The target was a transposase.

Target sequence: MPPRNEALPTVMRRLAAGKMLMEGASVSDVAAQLHISENTVRKYRALMNEGGLESLRQMSVGGRSSVLDEAAMEWIAAALRGPASIHGFPSDAWTSNRLRELIRSRFGVSYSRVYTWQIATNLGLGHRLTKSRK

Starting nanobody (VHH), numbered sequentially along the chain: EVQLVESGGGTVQPGGSLRLSCEVSGTISSIRSSGWDRQAPGKQRELVATISSGGTTKYADSVKGRFAISRDKDKNTVYLEMNNLKPEDTAVYYCDVPYLRSGVGILSISWGQGTQVTVSS

In silico complex, binder last:
């Protein structure tokens, strides 16, 4: 039988965490028993509240956000080449925060500030992101 | 995987109206939002309108008050009503659908082949 997502160590750990949370285990107990961070357990709990164990099964490995493929990256590149105002922002400038919000609103994934900047850089469009003055 | 077919384009005079349709097929789970892009000859593709899974709509400033995006969940169809069309609205219009690929944790987006809208006097 080919490996399933449940056979991967990380997927198995996510499903185990979900089962423990369903049984009433605390965030700290789940984190300690499964050797994962409390932040990761809180993410799993949120996903469980939204869509049960199936939400955890579909989540990316290691509790990280899902990966954008080439088509999704090209959509983001097209957005960065134009003004941010087209996407509902109050001005034309792009920032890391605006790019994070664009990705969250369109794709439903929250990336770190650093990874978001790397996305723009890997597209050759890092120069489109202005730094916050504060 | 999601497949999209756009229709409803055509040629109209300035001030005219058109209604674009986008039929969505394939695996429908994990669709994150729907939108319409357009690309005029020699220009970059730009987002025109979006509708979230919860029904929130957003528009480019150039089309606010003239265009309306909607969705019929029963028919898996996304619409763009375009009113008071102007020559600068001439473009190929593409439906776009961001989605999570089932069982893999990869986020993708699909477009159709587009439908031509031409506004000429």
């Amino acid at each position: 039988m080919p490996p399933r997502n449940e056979a991967l160590p990380t997927v198995m750990r996510r499903l185990a965490a979900g089962k423990m949370l369903m049984e009433g285990a605390s965030v700290s107990d789940v984190a300690a028993q499964l050797h994962i961070s409390e932040n990761t357990v809180r993410k799993y709990r949120a996903l469980m509240n939204e869509g049960g164990l199936e939400s955890l099964r579909q989540m990316s490995v290691g509790g990280r956000s899902s990966v954008l493929d080439e088509a999704a990256m090209e959509w983001i590149a097209a957005a960065l080449r134009g003004p941010a105002s087209i996407h509902g922002f109050p001005s034309d400038a792009w920032t890391s925060n605006r790019l994070r919000e664009l990705i969250r609103s369109r794709f439903g994934v929250s990336y770190s500030r650093v990874y978001t900047w790397q996305i723009a850089t890997n597209l050759g469009l890092g120069h489109r992101l202005t730094k916050s003055r504060k | 995987e999601v497949q999209l077919v756009e229709s409803g384009g055509g040629t109209v005079q300035p001030g005219g109206s058109l209604r674009l349709s986008c039929e969505v097929s394939g695996t429908i789970s994990s669709i994150r939002s729907s939108g319409w892009d357009r690309q005029a000859p020699g220009k970059q593709r730009e987002l025109v309108a979006t509708i979230s899974s919860g029904g929130t709509t957003k528009y480019a400033d150039s089309v606010k008050g003239r265009f309306a995006i909607s969705r019929d969940k029963d028919k898996n169809t996304v619409y763009l009503e375009m009113n008071n069309l102007k020559p600068e609205d001439t473009a190929v219009y593409y439906c776009d659908v961001p989605y999570l690929r089932s069982g893999v944790g990869i986020l993708s987006i699909s477009w159709g082949q587009g439908t031509q809208v031409t506004v000429s006097s």

All structures and binding outcomes below were predicted by computation, and none was measured in an assay.

## Variant 1: CDR3 positions 100, 107 and 108

Leu100Val + Leu107Tyr + Ser108Val lowered computed binding sharply from the starting design, the first baseline. In that design, binder Leu107 packed against target Ser66, Leu68, Phe107 and Val109, with backbone hydrogen bonds to Val67 and Asp69. Binder Ser108 hydrogen-bonded to target Asp69, while Leu100 only grazed the target. The variant could not be placed reliably, but tyrosine may have crowded the leucine site, and valine lacks serine's hydroxyl.

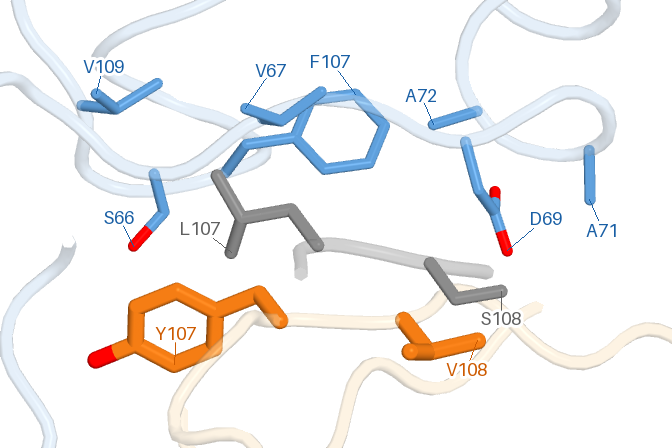
Leu107Tyr + Ser108Val on the baseline pose near target Ser66, Asp69 and Phe107, with old side chains gray, new ones orange and target residues blue. Throughout, dashed lines are the polar contacts of just the one model drawn; the text goes by what most predictions agree on, which may be fewer bonds.

## Variant 2: CDR3 positions 102 and 104

Ser102Ala + Val104Thr was predicted to be severely damaging and left the binding mode uncertain. Neither original residue touched the target consistently, so the contacts did not explain the loss.

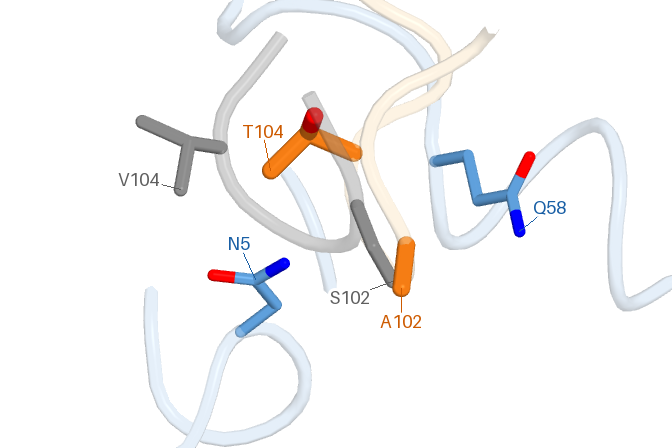
Ser102Ala + Val104Thr on the baseline pose, with target Asn5 and Gln58.

## Variant 3: CDR3 positions 106, 107 and 109

With Ile106Val + Leu107Tyr + Ile109Val, predicted affinity was far lower, and no dependable pose emerged. Binder Ile106 had rested on target Asp69, and Ile109 on Ala71, Trp75 and Phe107. Shortening both isoleucines could have loosened this packing, although Leu107Tyr, shared with variant 1, was also a possible cause.

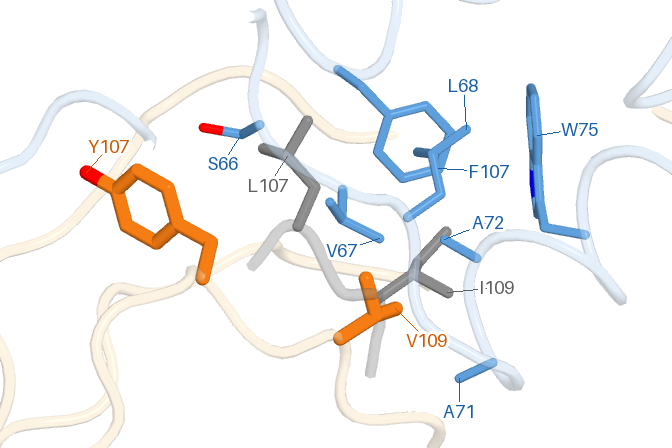
Leu107Tyr + Ile109Val on the baseline pose, with target Leu68, Ala71, Trp75 and Phe107.

## Variant 4: CDR3 positions 101 and 109

Computed binding went down steeply with Arg101Lys + Ile109Val, and the complex was poorly defined. Binder Arg101 had formed a salt bridge with target Asp69, which lysine could in principle preserve. Valine at 109 offered less hydrophobic surface to the target's helical Ala71 and Trp75, possibly leaving a gap.

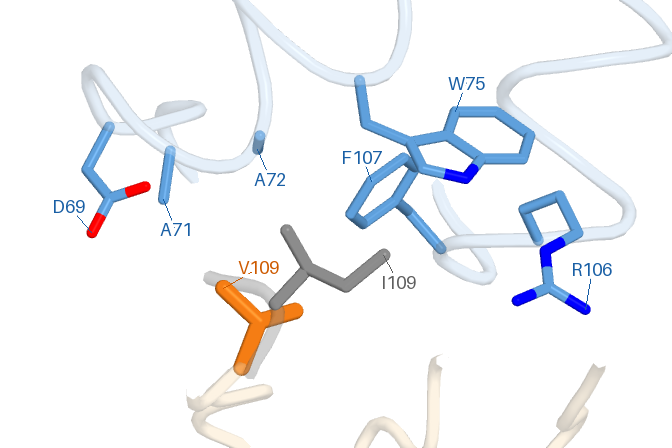
Ile109Val on the baseline pose, with target Ala71, Trp75 and Phe107.

## Variant 5: CDR3 positions 101, 105 and 106

Arg101Lys + Gly105Asn + Ile106Thr was predicted to be advantageous and became the baseline. Binder Lys101 kept the salt bridge to target Asp69, and Thr106 packed on Asp69 as isoleucine had. Binder Gly105 had offered only backbone hydrogen bonding to target Val67. Asparagine retained this, packed against Ser66, and added hydrogen bonds to Ser66 and the Ser65 backbone.

An amide can both donate and accept hydrogen bonds, which plausibly suited this polar target loop, though no mutation was tested alone. The presence of Lys101 here also made Ile109Val the likelier liability in variant 4.

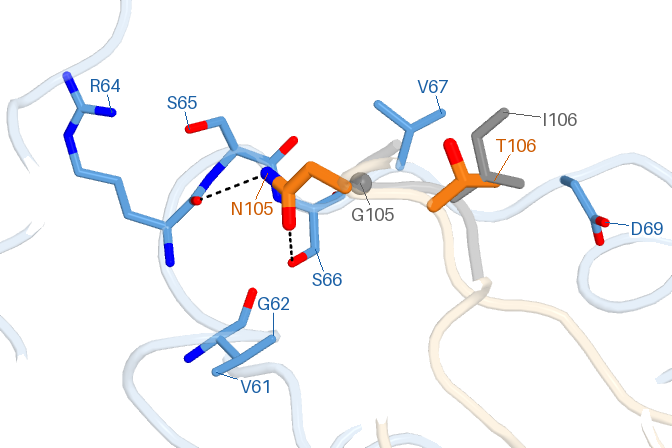
Gly105Asn + Ile106Thr, with the old binder laid onto the new pose beside target Ser65, Ser66, Val67 and Asp69.

## Variant 6: CDR3 positions 105 and 108

Asn105Tyr + Ser108Thr gave much lower predicted affinity than the new baseline, and the pose shifted. Binder Tyr105 still packed on target Ser66 and paired with the Val67 backbone, but asparagine's hydrogen bonds to Ser65 and Ser66 disappeared. Since binder Thr108 preserved the bond to target Asp69, losing the amide seemed the more probable cause.

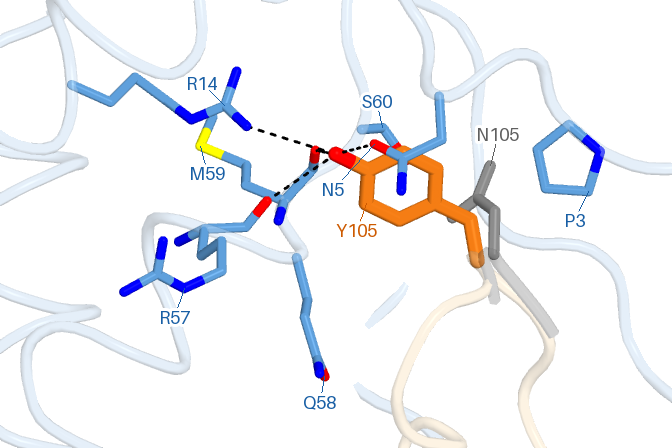
Asn105Tyr, with the old binder laid onto the new pose and target Arg57, Gln58, Met59 and Ser60 drawn.

## Variant 7: CDR1 position 30 and CDR2 position 50

For Ser30Gly + Thr50Ile, computed binding fell heavily, with no reliable placement of the binder. Its Ser30 had made no lasting contact, whereas Thr50 had packed against target Arg106. A larger, wholly nonpolar side chain may have fitted poorly beside that charged residue, or glycine may have loosened CDR1.

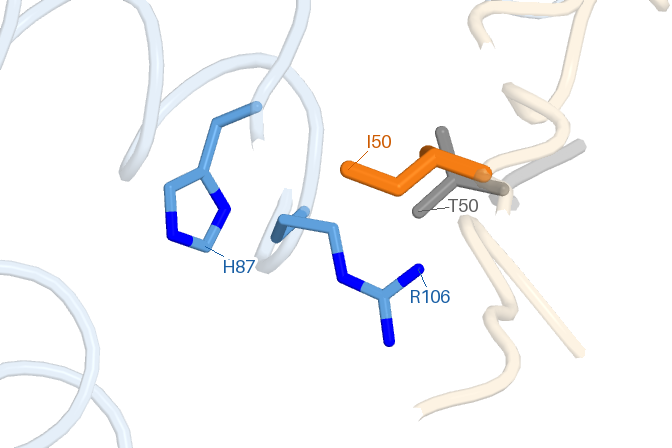
Thr50Ile on the baseline pose, with target His87 and Arg106.

## Variant 8: CDR2 position 50 and CDR3 position 98

Thr50Trp + Pro98Trp was predicted to be highly damaging. Both original binder residues had lain against target Arg106, and Pro98 also against Phe107. Tryptophan can stack on arginine and phenylalanine, but these compact sites may have lacked room for such large rings. The pose was too uncertain to confirm this.

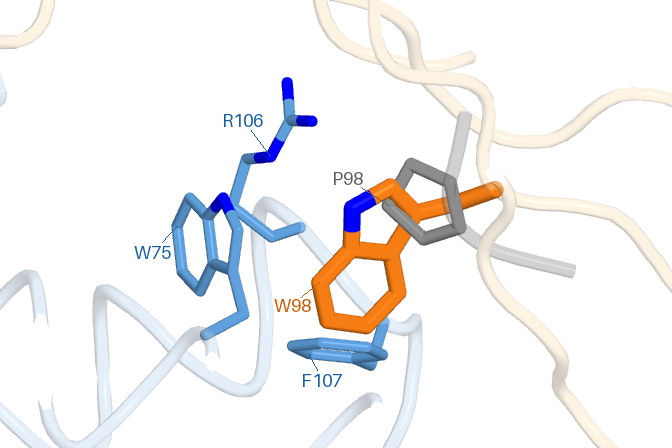
Pro98Trp on the baseline pose, with target Trp75, Arg106 and Phe107.

## Variant 9: CDR1 position 35 and CDR3 position 109

Predicted affinity was markedly lower for Gly35Asn + Ile109Tyr, whose contacts could not be assigned. Binder Gly35 had only brushed target Arg106, while Ile109 had occupied the hydrophobic patch around Ala71 and Trp75. Together with the valine variants, this suggested a narrow size preference at 109, although adding a side chain at 35 could also have interfered.

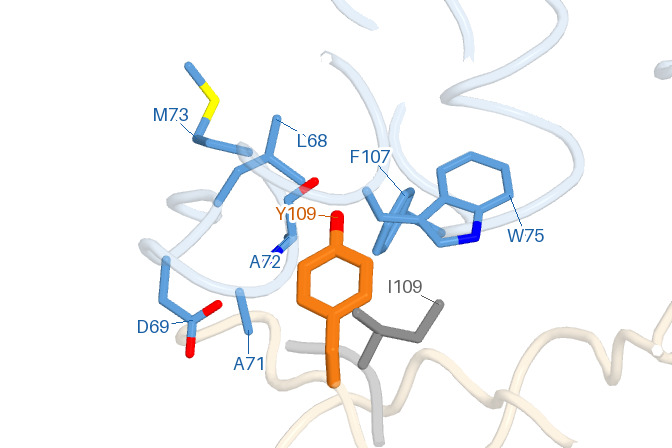
Ile109Tyr on the baseline pose, with target Ala71, Ala72, Trp75 and Phe107.

## Variant 10: CDR3 positions 105 and 107

Asn105Arg + Leu107Phe sent computed binding far down and yielded no trustworthy pose. Arginine replaced the amide that had bonded to target Ser65 and Ser66. Phenylalanine kept binder position 107 hydrophobic, but its flat ring may have fitted less well than branched leucine among target Leu68, Phe107 and Val109.

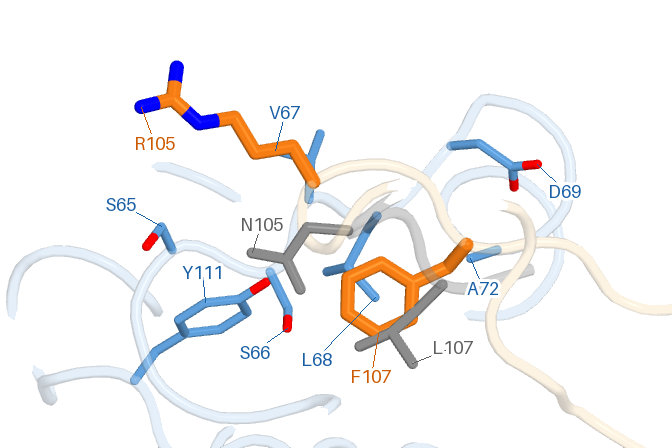
Asn105Arg + Leu107Phe on the baseline pose, with target Ser65, Ser66, Val67 and Leu68.

## Variant 11: CDR2 positions 53 and 56, CDR3 position 105

Ser53Gly + Thr56Ser + Asn105Arg was predicted to be damaging. Binder position 53 lost a marginal contact with target Glu50, and position 56 remained without a steady partner. Binder Arg105 used its backbone to bond to target Ser66 and Val67, but lost asparagine's side-chain bonds and packing. The long side chain apparently could not replace a short amide on this loop.

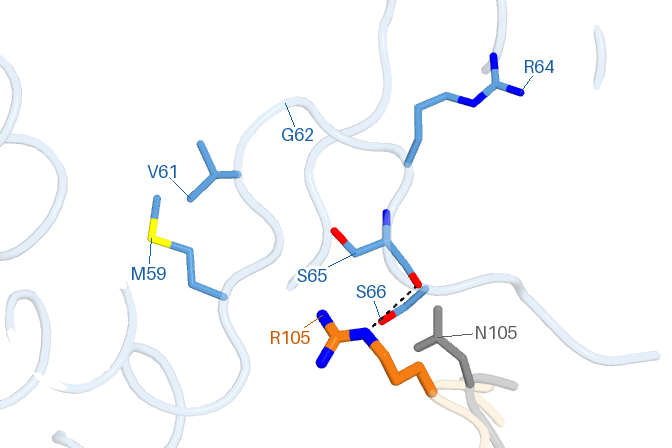
Asn105Arg, with target Arg64, Ser65 and Ser66.

## Variant 12: CDR2 position 52, CDR3 positions 105 and 106

With Ser52Thr + Asn105Arg + Thr106Ile, predicted affinity was much lower and the binding mode unresolved. Binder Ser52 had no regular contact, and Ile106 restored the starting residue beside target Asp69. Losing Asn105 again probably contributed, but the contacts did not explain why the drop exceeded that of variant 11.

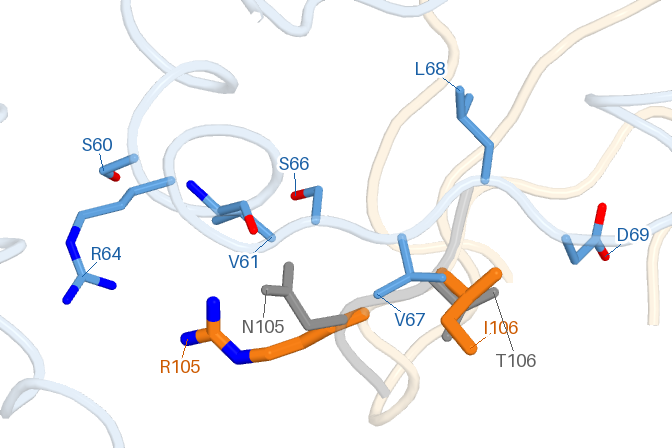
Asn105Arg + Thr106Ile on the baseline pose, with target Arg64, Ser66, Val67 and Asp69.

## Variant 13: CDR2 position 52 and CDR3 position 98

Computed binding went up with Ser52Tyr + Pro98Ala, and both mutations were carried forward. Binder Tyr52 packed against target Ser105 and Arg106, which serine had not engaged, while Ala98 kept proline's contacts with Arg106 and Phe107. An aromatic ring offers a broad face to arginine and may have driven the gain, though the mutations were not separated.

The pose also shifted. Binder Arg32 gained a hydrogen bond to the target Gly108 backbone, and Thr106 gained packing on Val67. In exchange, binder Ser34 lost its backbone bond to target Arg106, Thr50 its packing on Arg106, and Leu47 its packing on His87.

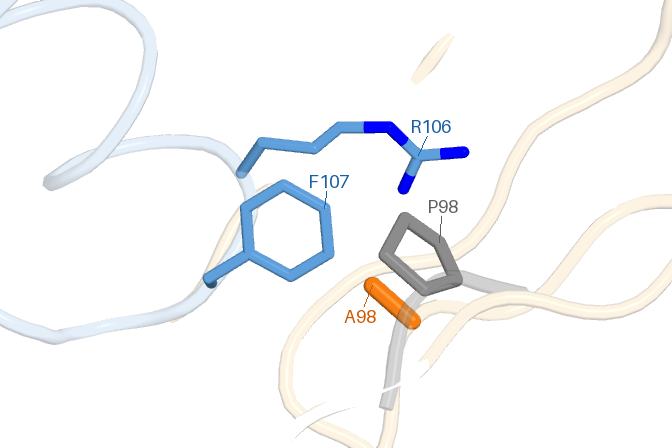
Pro98Ala, with the old binder laid onto the new pose beside target Arg106 and Phe107.

## Variant 14: CDR2 positions 56 and 58

Thr56Ile + Lys58Arg gave higher predicted affinity and replaced the baseline. Binder position 56 had no consistent contact before or after. Lys58 had only skimmed target His87 and Gly88, whereas Arg58 packed against both. Its broad, planar guanidinium group probably covered this helix end better than lysine's amine, although an indirect effect of Ile56 remained possible.

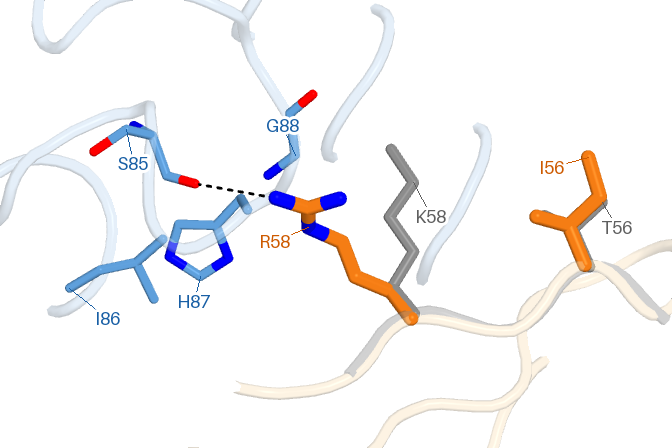
Thr56Ile + Lys58Arg, with target Ile86, His87 and Gly88.

## Variant 15: CDR3 positions 96 and 98

Asp96Gln + Ala98Glu was predicted to be strongly damaging, and the binder found no well-defined position. Neutral glutamine could not reproduce the salt bridge from binder Asp96 to target Arg106. Glutamate supplied a negative charge nearby, but at a site against target Phe107 that seemed to favor small, nonpolar residues.

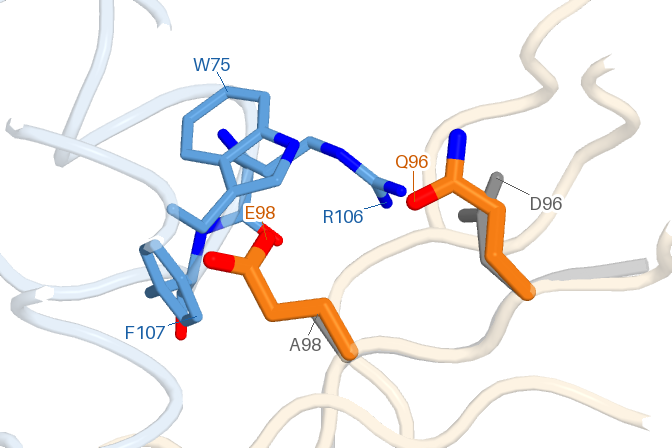
Asp96Gln + Ala98Glu on the baseline pose, with target Trp75, Arg106 and Phe107.

## Variant 16: CDR2 position 52, CDR3 positions 98 and 100

Computed binding dropped greatly with Tyr52Phe + Ala98Gly + Leu100Phe, leaving the new contacts unknown. Binder position 52 kept its ring but lost the hydroxyl, and glycine removed the methyl group that had met target Arg106 and Phe107. Phenylalanine enlarged a binder residue that had scarcely reached target Ser66. Lost packing or extra flexibility at 98 was plausible, but no single cause could be assigned.

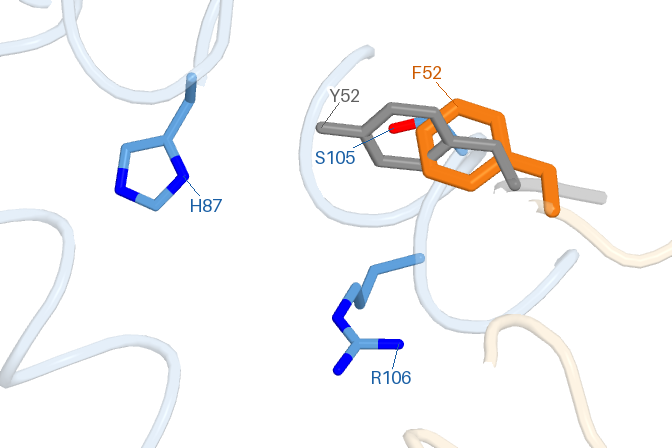
Tyr52Phe on the baseline pose, with target His87, Ser105 and Arg106.

## Variant 17: CDR2 positions 52 and 58

Predicted affinity was far lower with Tyr52Leu + Arg58Ala. Binder Leu52 still touched target Ser105 but no longer packed on Arg106, and Ala58 lost the contacts with His87 and Gly88. Framework Leu47 of the binder also parted from target Ile86. These losses supported the inference that CDR2 needed large side chains to reach both surfaces.

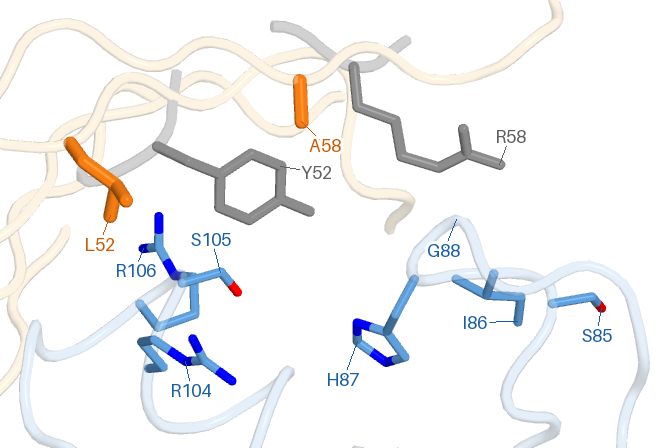
Tyr52Leu + Arg58Ala, with target Ile86, His87, Gly88, Ser105 and Arg106.

## Variant 18: CDR1 position 34, CDR3 positions 105 and 107

Ser34Gly + Asn105Asp + Leu107Tyr was predicted to be very damaging. Binder position 34 stayed in marginal contact with target Arg106. In this baseline, binder Asn105 had packed on target Ser66 and hydrogen-bonded to Ser66 and the Arg64 backbone. Aspartate kept only the backbone pairing with Val67, perhaps because a carboxylate cannot donate hydrogen bonds as an amide does. Binder Tyr107 retained leucine's contacts except the packing on target Ser66, so both CDR3 mutations loosened the hold on that residue.

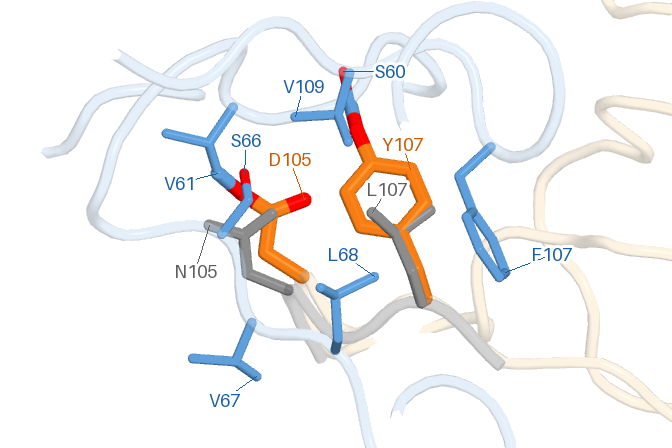
Asn105Asp + Leu107Tyr, with the old binder laid onto the new pose beside target Ser66, Val67, Leu68 and Phe107.

## Resulting design and target preferences

The best design was variant 14, carrying Ser52Tyr + Thr56Ile + Lys58Arg + Pro98Ala + Arg101Lys + Gly105Asn + Ile106Thr. Its predicted affinity was far higher than at the start, and its interface was modelled with confidence.

Final sequence: EVQLVESGGGTVQPGGSLRLSCEVSGTISSIRSSGWDRQAPGKQRELVATIYSGGITRYADSVKGRFAISRDKDKNTVYLEMNNLKPEDTAVYYCDVAYLKSGVNTLSISWGQGTQVTVSS

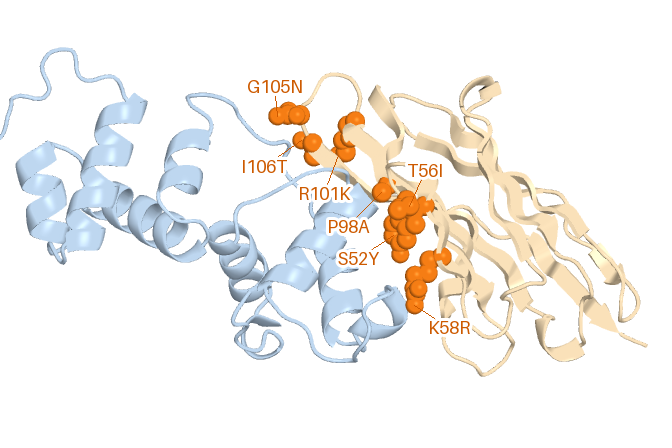
The final complex, with the target pale blue, the binder pale orange and side chains differing from the start as orange spheres.

The predictions favored a CDR3 that paired its backbone with target Val67 and Asp69 through binder positions 105 and 107. Along this loop, the preferred binder side chains were a short amide at 105 for Ser66, and a positive charge at 101 and a hydroxyl at 108 for Asp69. Binder Leu107 covered target Leu68, Phe107 and Val109, while Ile109 and Trp111 met the helix bearing Trp75.

Around target Arg106 and Phe107, the favored binder had an acid at 96, a small nonpolar residue at 98, tyrosine at 52, and hydrogen bonds from Arg32 and Ser33. Binder Arg58 and Leu47 extended the interface across target Ile86 to Gly88.

Because mutations always came in combination, the cautions remained inferences. The predictions disfavored aromatics at binder position 107, valine or tyrosine at 109, and tyrosine, arginine or aspartate at 105. They also argued against bulk at 50, tryptophan, glutamate or glycine at 98, removing the charge at 96, and shrinking 52 and 58.